# Sequence swaps in a nanobody against a membrane-anchored ubiquitin-fold protein

The target was a membrane-anchored ubiquitin-fold protein from Streptophytina, and the sequence used may be one domain of it. The binder was a 115-residue nanobody. Both chains are numbered sequentially, so binder positions do not follow an antibody scheme.

Target sequence: MTGNQEQFEIKFRLTDGSDIGPKSFPAATSIATLKESILAQWPKDKENVPRTIKDLKLISAGKILENNKTVGECQSQSPLCDTPGTVTTMHVVVQPPTTDKDKKAANDAAHHKCGCVIL

Starting binder sequence: QVQLVESGGALVQPGGSLRLSCAASGFTSRILVSRWYRQAPGKEREWVAGMPRIEGLASYEDSVKGRFTISRDDARNTVYLQMNSLKPEDTAVYYCNVISEGDYWGQGTQVTVSS

The starting design sat across a helix of the target and reached a neighboring strand and loop. From CDR1, V33 packed on the target's E36, L39 and A40, while the R35 side chain hydrogen-bonded to the backbone of L39. In CDR2, R53 formed a salt bridge with the target's E36, P52 packed on E36 and S37, L57 covered F25, and A58 and S59 hydrogen-bonded to K23. CDR3 contributed I99, against the target's L39. Framework residues Y37 and W47 bonded to the backbones of the target's W42 and A40.

Every structure and every outcome below was computed, and no experiment has tested them.

## 1. G50F and R53S

Trial 1 made two CDR2 swaps in the starting design, G50F and R53S. Together they were expected to hurt badly, and the starting design remained the working design. G50 had only brushed the target's A40, whereas R53 held E36 through a salt bridge, packing and a backbone hydrogen bond. The variant gave no reliable pose, so its new contacts are unknown. Serine carries no charge to pair with E36, which probably contributed, but the bulk added at position 50 cannot be separated from it.

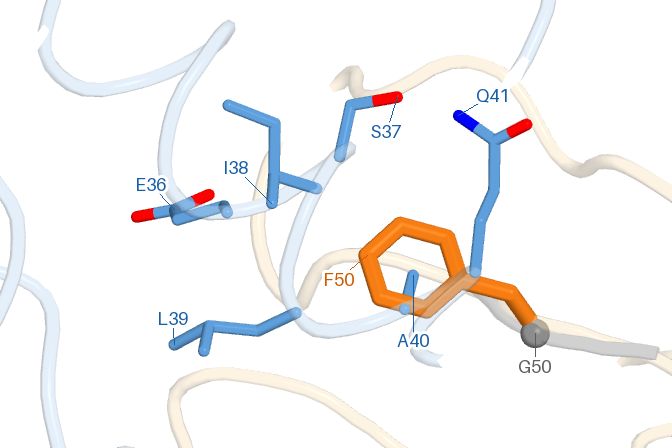
Close-up of G50F on the earlier design's pose, with the old side chain in gray, the new one in orange and target residues E36, S37, I38, L39, A40 and Q41 in blue. Here and below, any dashes link polar atoms that lie close in one sampled model; a bond that most other predictions lack is treated as absent in the text.

## 2. R35F, I99W and D103Y

Trial 2 combined R35F in CDR1 with I99W and D103Y in CDR3. The modelled interface deteriorated severely, and none of the three was kept. R35 had hydrogen-bonded to the backbone of the target's L39 and packed on A40, I99 had packed on L39, and D103 had lain at the margin near R51. No trustworthy placement emerged for the replacements. Phenylalanine's side chain cannot hydrogen-bond as arginine's does, a likely cost, though the larger CDR3 side chains may also have mattered.

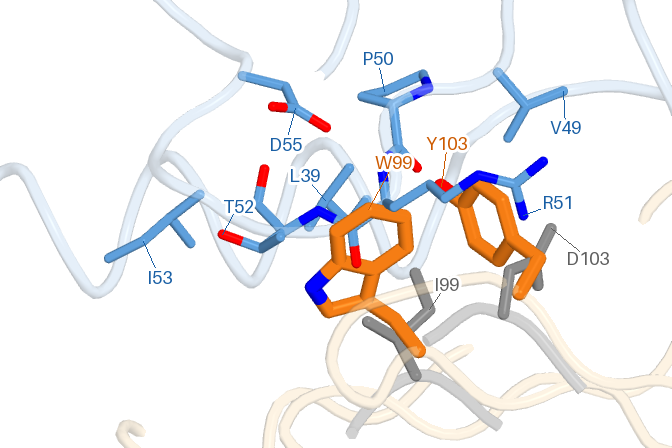
Close-up of I99W and D103Y on the earlier design's pose, with target residues L39, V49, P50, R51, T52, I53 and D55.

## 3. P52F, L57R and A58D

Trial 3 changed three CDR2 positions at once: P52F, L57R and A58D. This set was expected to hurt badly, leaving the working design as it was. Beforehand, P52 packed on the target's E36 and S37, L57 covered F25, and A58 made a backbone hydrogen bond to K23. The model could not settle the variant with confidence. Placing a charged arginine where leucine had met the aromatic F25 may have been unfavorable, but the three swaps were never separated.

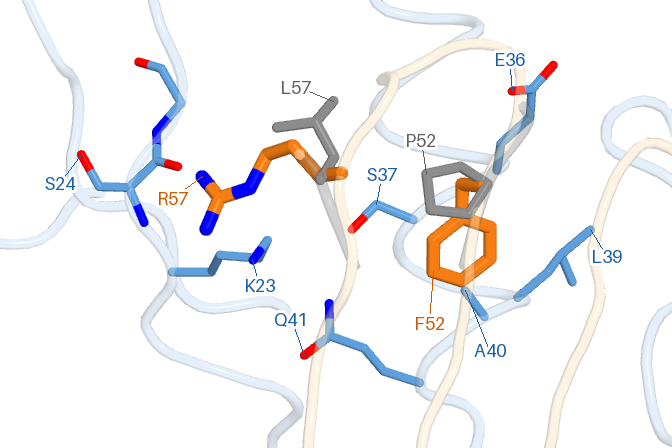
Close-up of P52F and L57R on the earlier design's pose, with target residues K23, S24, F25, E36, S37, L39, A40 and Q41.

## 4. G102D and D103E

Trial 4 altered two neighboring CDR3 residues, G102D and D103E. The modelled interface improved, and both swaps entered the working design. G102 had made no lasting contact with the target, whereas D102 formed a salt bridge with the target's R51. Position 103 stayed marginal to R51 before and after. The new pairing of opposite charges at position 102 is a plausible reason for the gain, although the two swaps were tested only together.

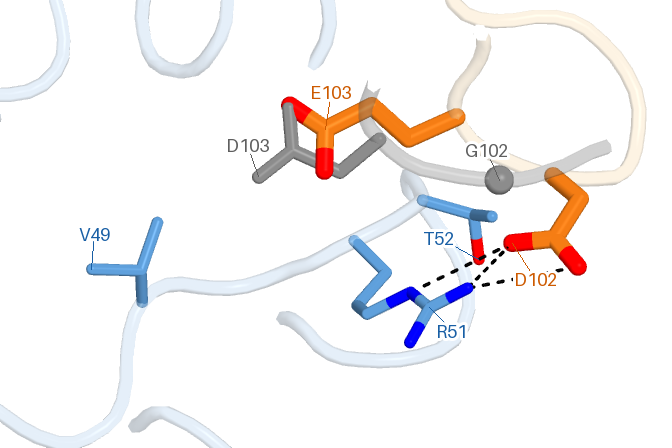
Close-up of G102D and D103E, with target residues V49, R51 and T52.

## 5. R30E, A58T and E103S

Trial 5 brought together R30E in CDR1, A58T in CDR2 and E103S in CDR3. The combination was expected to help, and all three were carried forward. Position 30 had no lasting target contact with either residue. A58 lost its backbone hydrogen bond to the target's K23, and T58 merely lay near it. S103, by contrast, packed on R51, where E103 had only grazed it. Elsewhere, S100 gained a backbone hydrogen bond to the target's T52 and P52 packed on A40, while R53 kept its salt bridge to E36 but lost its other contacts there. With gains and losses mixed, the contacts do not show which swap helped.

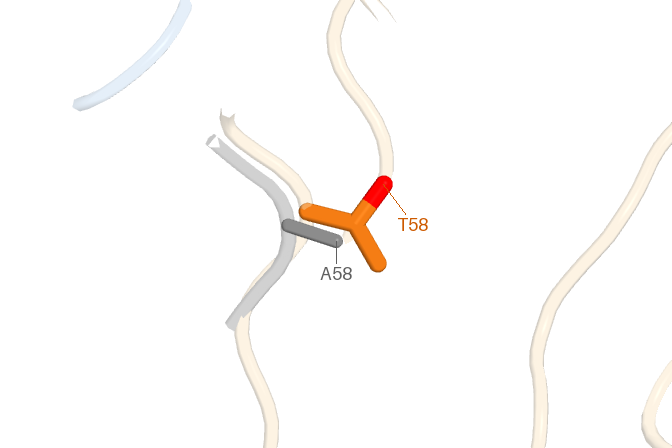
Close-up of A58T, with no target residue close enough to be drawn.

## 6. L32P and R53Q

Trial 6 paired L32P in CDR1 with R53Q in CDR2. The pair was expected to hurt badly and was dropped. In the working design, L32 packed on the target's I53 and R53 held the salt bridge with E36. The variant's pose was too uncertain to read. Glutamine is polar but uncharged, so losing the ionic partner of E36 is one likely cause, with the proline at position 32 as another possible contributor.

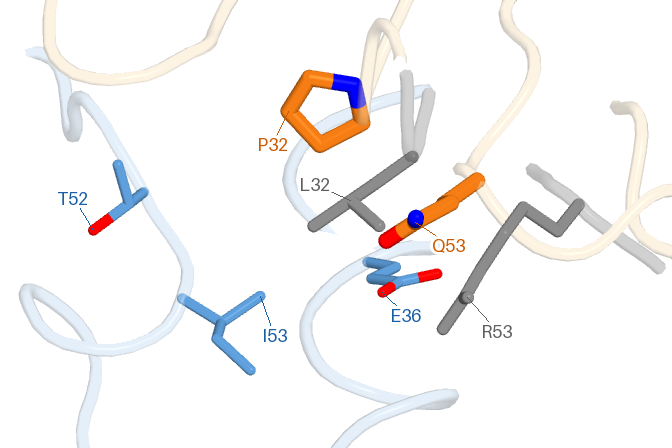
Close-up of L32P and R53Q, with target residues E36, T52 and I53.

## 7. E101D

Trial 7 tested one CDR3 swap, E101D. It made essentially no difference to the prediction, and the working design kept E101. Both residues sat at the fringe of the interface, near the target's T52. Aspartate keeps the negative charge on a slightly shorter side chain, so a neutral result seems reasonable at a position with so little contact.

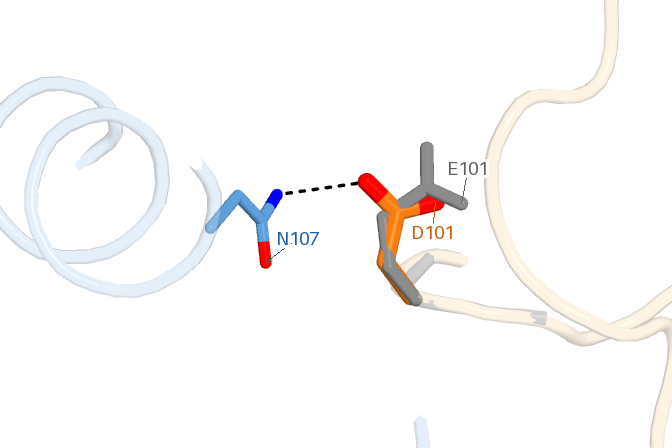
Close-up of E101D with the old binder laid onto the new pose, and target residue N107.

## 8. R53H

Trial 8 returned to position 53 with a lone swap, R53H. The modelled interface deteriorated severely, and R53 stayed. The arginine's salt bridge with the target's E36 disappeared, H53 found no lasting contact, and the binder settled in a different pose. Histidine is shorter and usually uncharged at neutral pH, so it was probably a poor substitute. Because this swap was made alone, the predicted loss belongs to position 53.

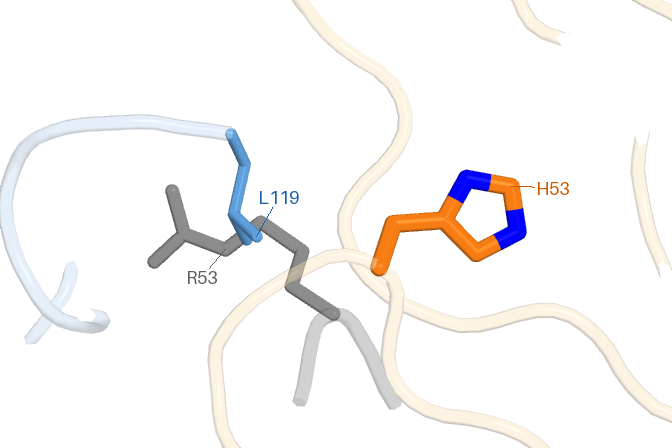
Close-up of R53H with the old binder laid onto the new pose, and target residue L119.

## 9. L32H, S100Y and S103Q

Trial 9 joined L32H in CDR1 to S100Y and S103Q in CDR3. The set was expected to hurt, and the working design did not change. L32 gave up its packing on the target's I53, and H32 only skirted E36. S100 had supplied a backbone hydrogen bond to T52 that Y100 did not keep, and Q103 sat loosely by P50 and R51 where S103 had packed on R51. R53 regained a backbone hydrogen bond to E36, evidently not enough to compensate. Replacing greasy leucine with more polar histidine beside I53 may have cost something, but the share of each swap is unknown.

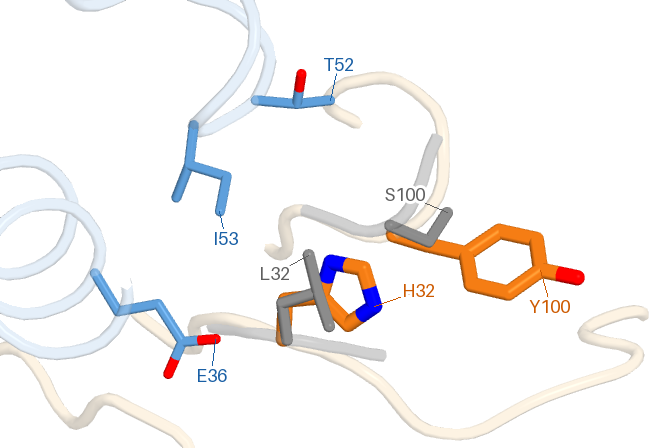
Close-up of L32H and S100Y, with target residues E36, T52 and I53.

## 10. V33F and D102E

Trial 10 combined V33F in CDR1 with D102E in CDR3. It was expected to hurt badly, and neither swap was retained. V33 had packed on the target's E36, L39 and A40, and D102 had paired with R51. No dependable pose was available to show what replaced those contacts. Glutamate preserves the charge at position 102, so the greater bulk of phenylalanine at position 33 is a reasonable suspect, but not an isolated one.

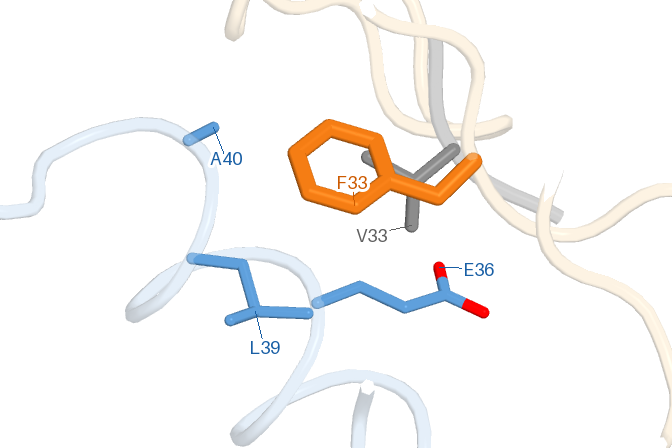
Close-up of V33F, with target residues E36, L39 and A40.

## 11. R53K

Trial 11 made the mildest change yet at position 53, R53K. The modelled interface still deteriorated, and the arginine was kept. Its salt bridge with the target's E36 was lost, and K53 only touched the edge of that residue. Lysine is also positively charged, which suggests that charge alone does not suffice here and that arginine's larger head group suits E36 better.

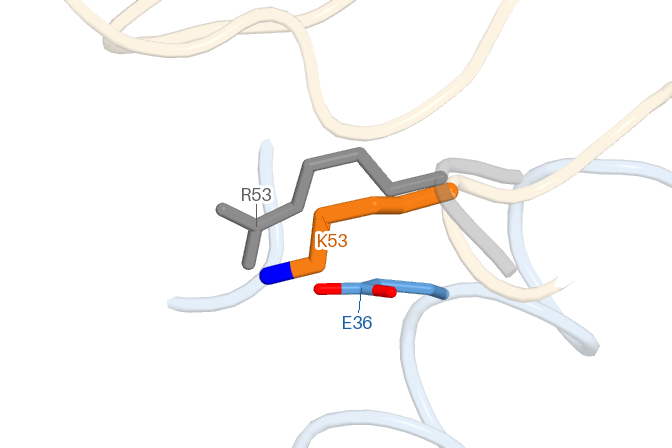
Close-up of R53K, with target residue E36.

## 12. I54V, I99T and D102R

Trial 12 merged I54V in CDR2 with I99T and D102R in CDR3. A large loss was predicted, and the working design stood. I54 had packed on the target's T33, I99 on L39 and T52, and D102 had formed the salt bridge with R51. The variant could not be placed reliably. Arginine at position 102 would bring a positive charge towards the positive R51, a likely source of harm, though the less greasy threonine at position 99 may have added to it.

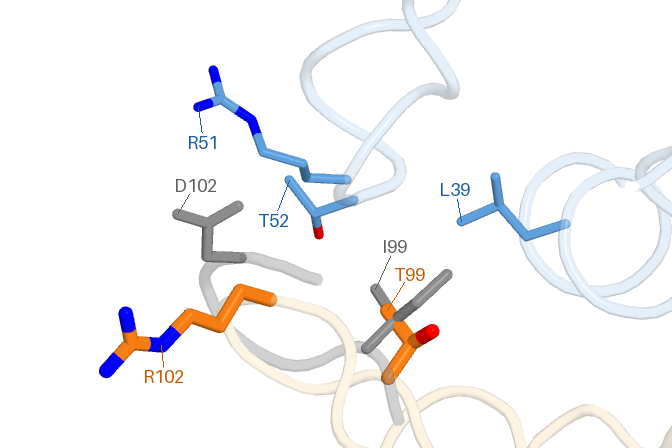
Close-up of I99T and D102R, with target residues L39, R51 and T52.

## 13. I54V and S103T

Trial 13 tried I54V again, this time with S103T in CDR3. The outcome was about level with the working design, so neither swap was adopted. V54 still packed on the target's T33. T103 kept the packing on R51 and added hydrogen bonds to its backbone, one from the binder's backbone and one from the threonine side chain. Those extra bonds brought no predicted gain, and the contacts do not say why.

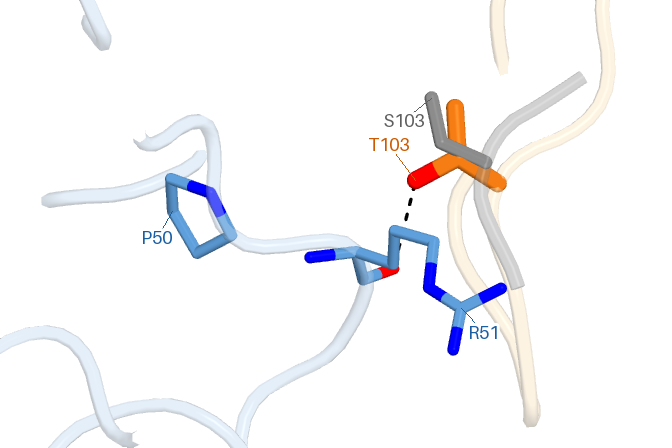
Close-up of S103T, with target residues P50 and R51.

## 14. L32R, M51D and D102E

Trial 14 put together L32R in CDR1, M51D in CDR2 and D102E in CDR3. The modelled interface deteriorated severely, and all three were discarded. L32 had packed on the target's I53, M51 had just reached A40, and D102 had paired with R51. Again, the new arrangement could not be read with confidence. A charged arginine is a poor match for the greasy I53, which may explain part of the loss.

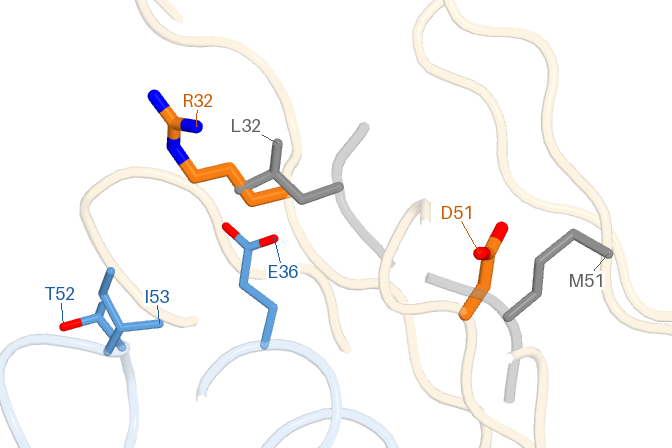
Close-up of L32R and M51D, with target residues E36, T52 and I53.

## 15. L32N, P52V and S103Y

Trial 15 spanned all three loops with L32N, P52V and S103Y. The trio was expected to hurt badly and went no further. N32 left the target's I53 and only neared E36, V52 kept its packing on E36 but not on A40, and Y103 packed on V49 as well as R51. E55 gained packing on T33, yet R53 lost its salt bridge with E36, I54 its packing on T33, and S100 its backbone hydrogen bond to T52. The lost ionic contact probably mattered, but no single swap can be blamed.

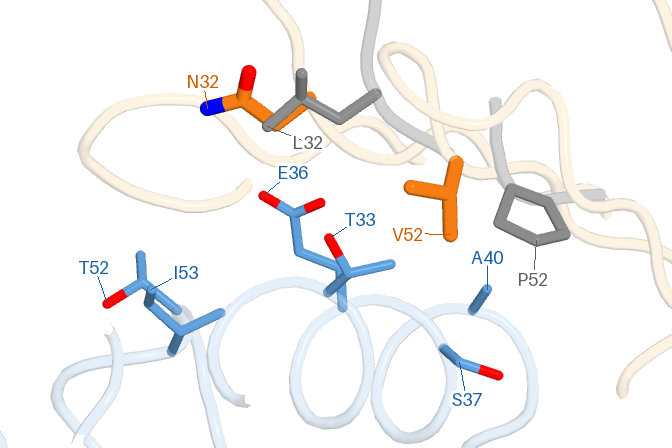
Close-up of P52V and L32N, with target residues T33, E36, S37, A40, T52 and I53.

## 16. I54D

Trial 16 made a single CDR2 swap, I54D. It was expected to help, and D54 joined the working design. I54 had packed on the target's T33, while D54 made no lasting contact at all. The contacts therefore do not explain the improvement, although the swap itself was isolated.

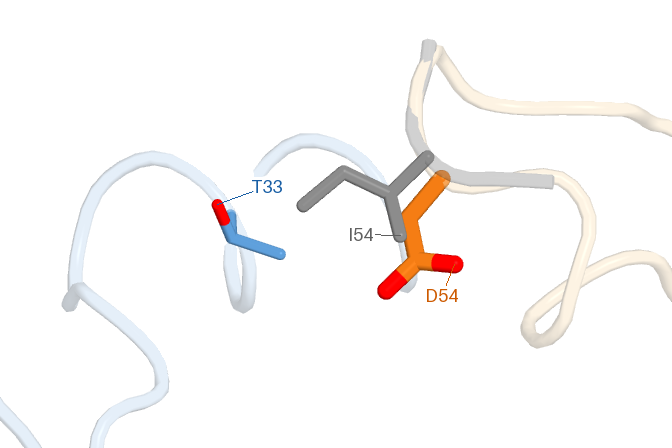
Close-up of I54D, with target residue T33.

## 17. L57P, I99V and D102L

Trial 17 united L57P in CDR2 with I99V and D102L in CDR3. A severe loss was predicted, and the working design was unchanged. L57 had packed on the target's K23 and F25, I99 on L39 and T52, and D102 had held R51. No contacts could be assigned to the variant with confidence. Leucine at position 102 has no charge to offer R51, a probable weakness, but the other two swaps may share the blame.

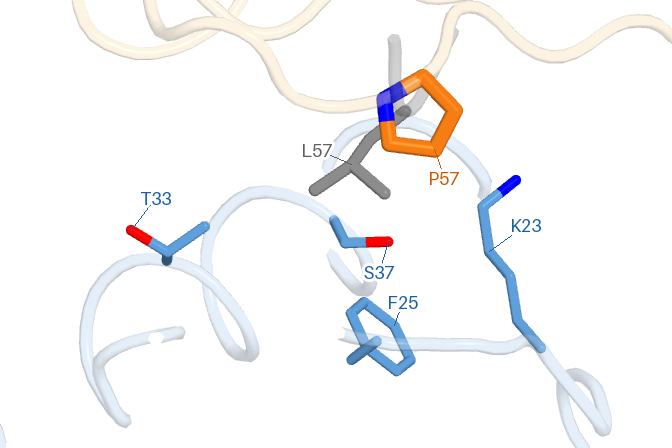
Close-up of L57P on the earlier design's pose, with target residues K23, F25, T33 and S37.

## 18. L32S, M51W and S103G

Trial 18 changed L32S in CDR1, M51W in CDR2 and S103G in CDR3. The modelled interface deteriorated severely, and the swaps were rejected. L32 had packed on the target's E36 and I53, M51 had lain close to A40, and S103 had packed on R51. The variant's pose was unreliable. Small, polar serine offers less greasy surface than leucine, a possible cause alongside the bulky tryptophan and the side chain lost at position 103.

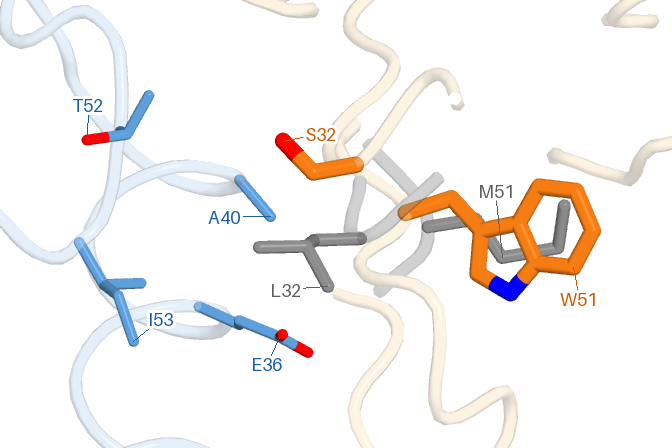
Close-up of L32S and M51W, with target residues E36, A40, T52 and I53.

## The final design

The best design was the one reached in trial 16. It differed from the start by R30E, I54D, A58T, G102D and D103S, and was predicted to be far better, with moderate confidence in its interface.

Final binder sequence: QVQLVESGGALVQPGGSLRLSCAASGFTSEILVSRWYRQAPGKEREWVAGMPRDEGLTSYEDSVKGRFTISRDDARNTVYLQMNSLKPEDTAVYYCNVISEDSYWGQGTQVTVSS

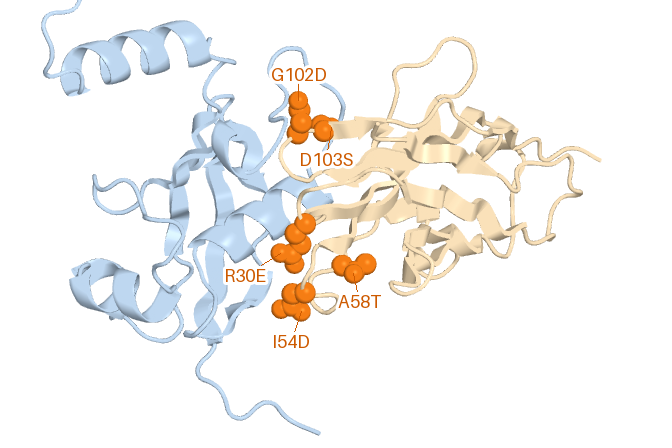
The whole final complex, with the target in pale blue, the binder in pale orange and the side chains that differ from the start as orange spheres.

## What this target wants from a binder

The clearest lesson concerns binder position 53. The predictions favor arginine there, facing the target's E36: histidine and lysine were each worse when tested alone, and serine and glutamine failed in company. A positive charge without arginine's shape did not suffice.

Across the site, the predictions favor a greasy residue at position 32, near the target's I53. Proline, histidine, arginine, asparagine and serine all appeared in losing sets, though never alone. V33 and I99, which meet the helix around L39, and L57, beside F25, also seem best left alone. Every set that changed them lost, but always with other swaps present. The same caution applies to R35, whose side chain bonds to the backbone of L39, and to P52 against E36 and A40.

At position 102, aspartate facing the target's R51 is favored. Arginine and leucine appeared only in losing sets, as did glutamate despite its matching charge, so aspartate is the safer choice rather than a proven need. Next to it, small serine or threonine at position 103 was tolerated, while the sets with glutamine, tyrosine or glycine lost.

The edge of the interface allowed more freedom. E101 could become aspartate without predicted effect, and aspartate at position 54 helped for reasons the contacts leave open. The predictions advise against disturbing the R53 contact, placing charge against greasy target residues, or judging a swap by its number of contacts alone.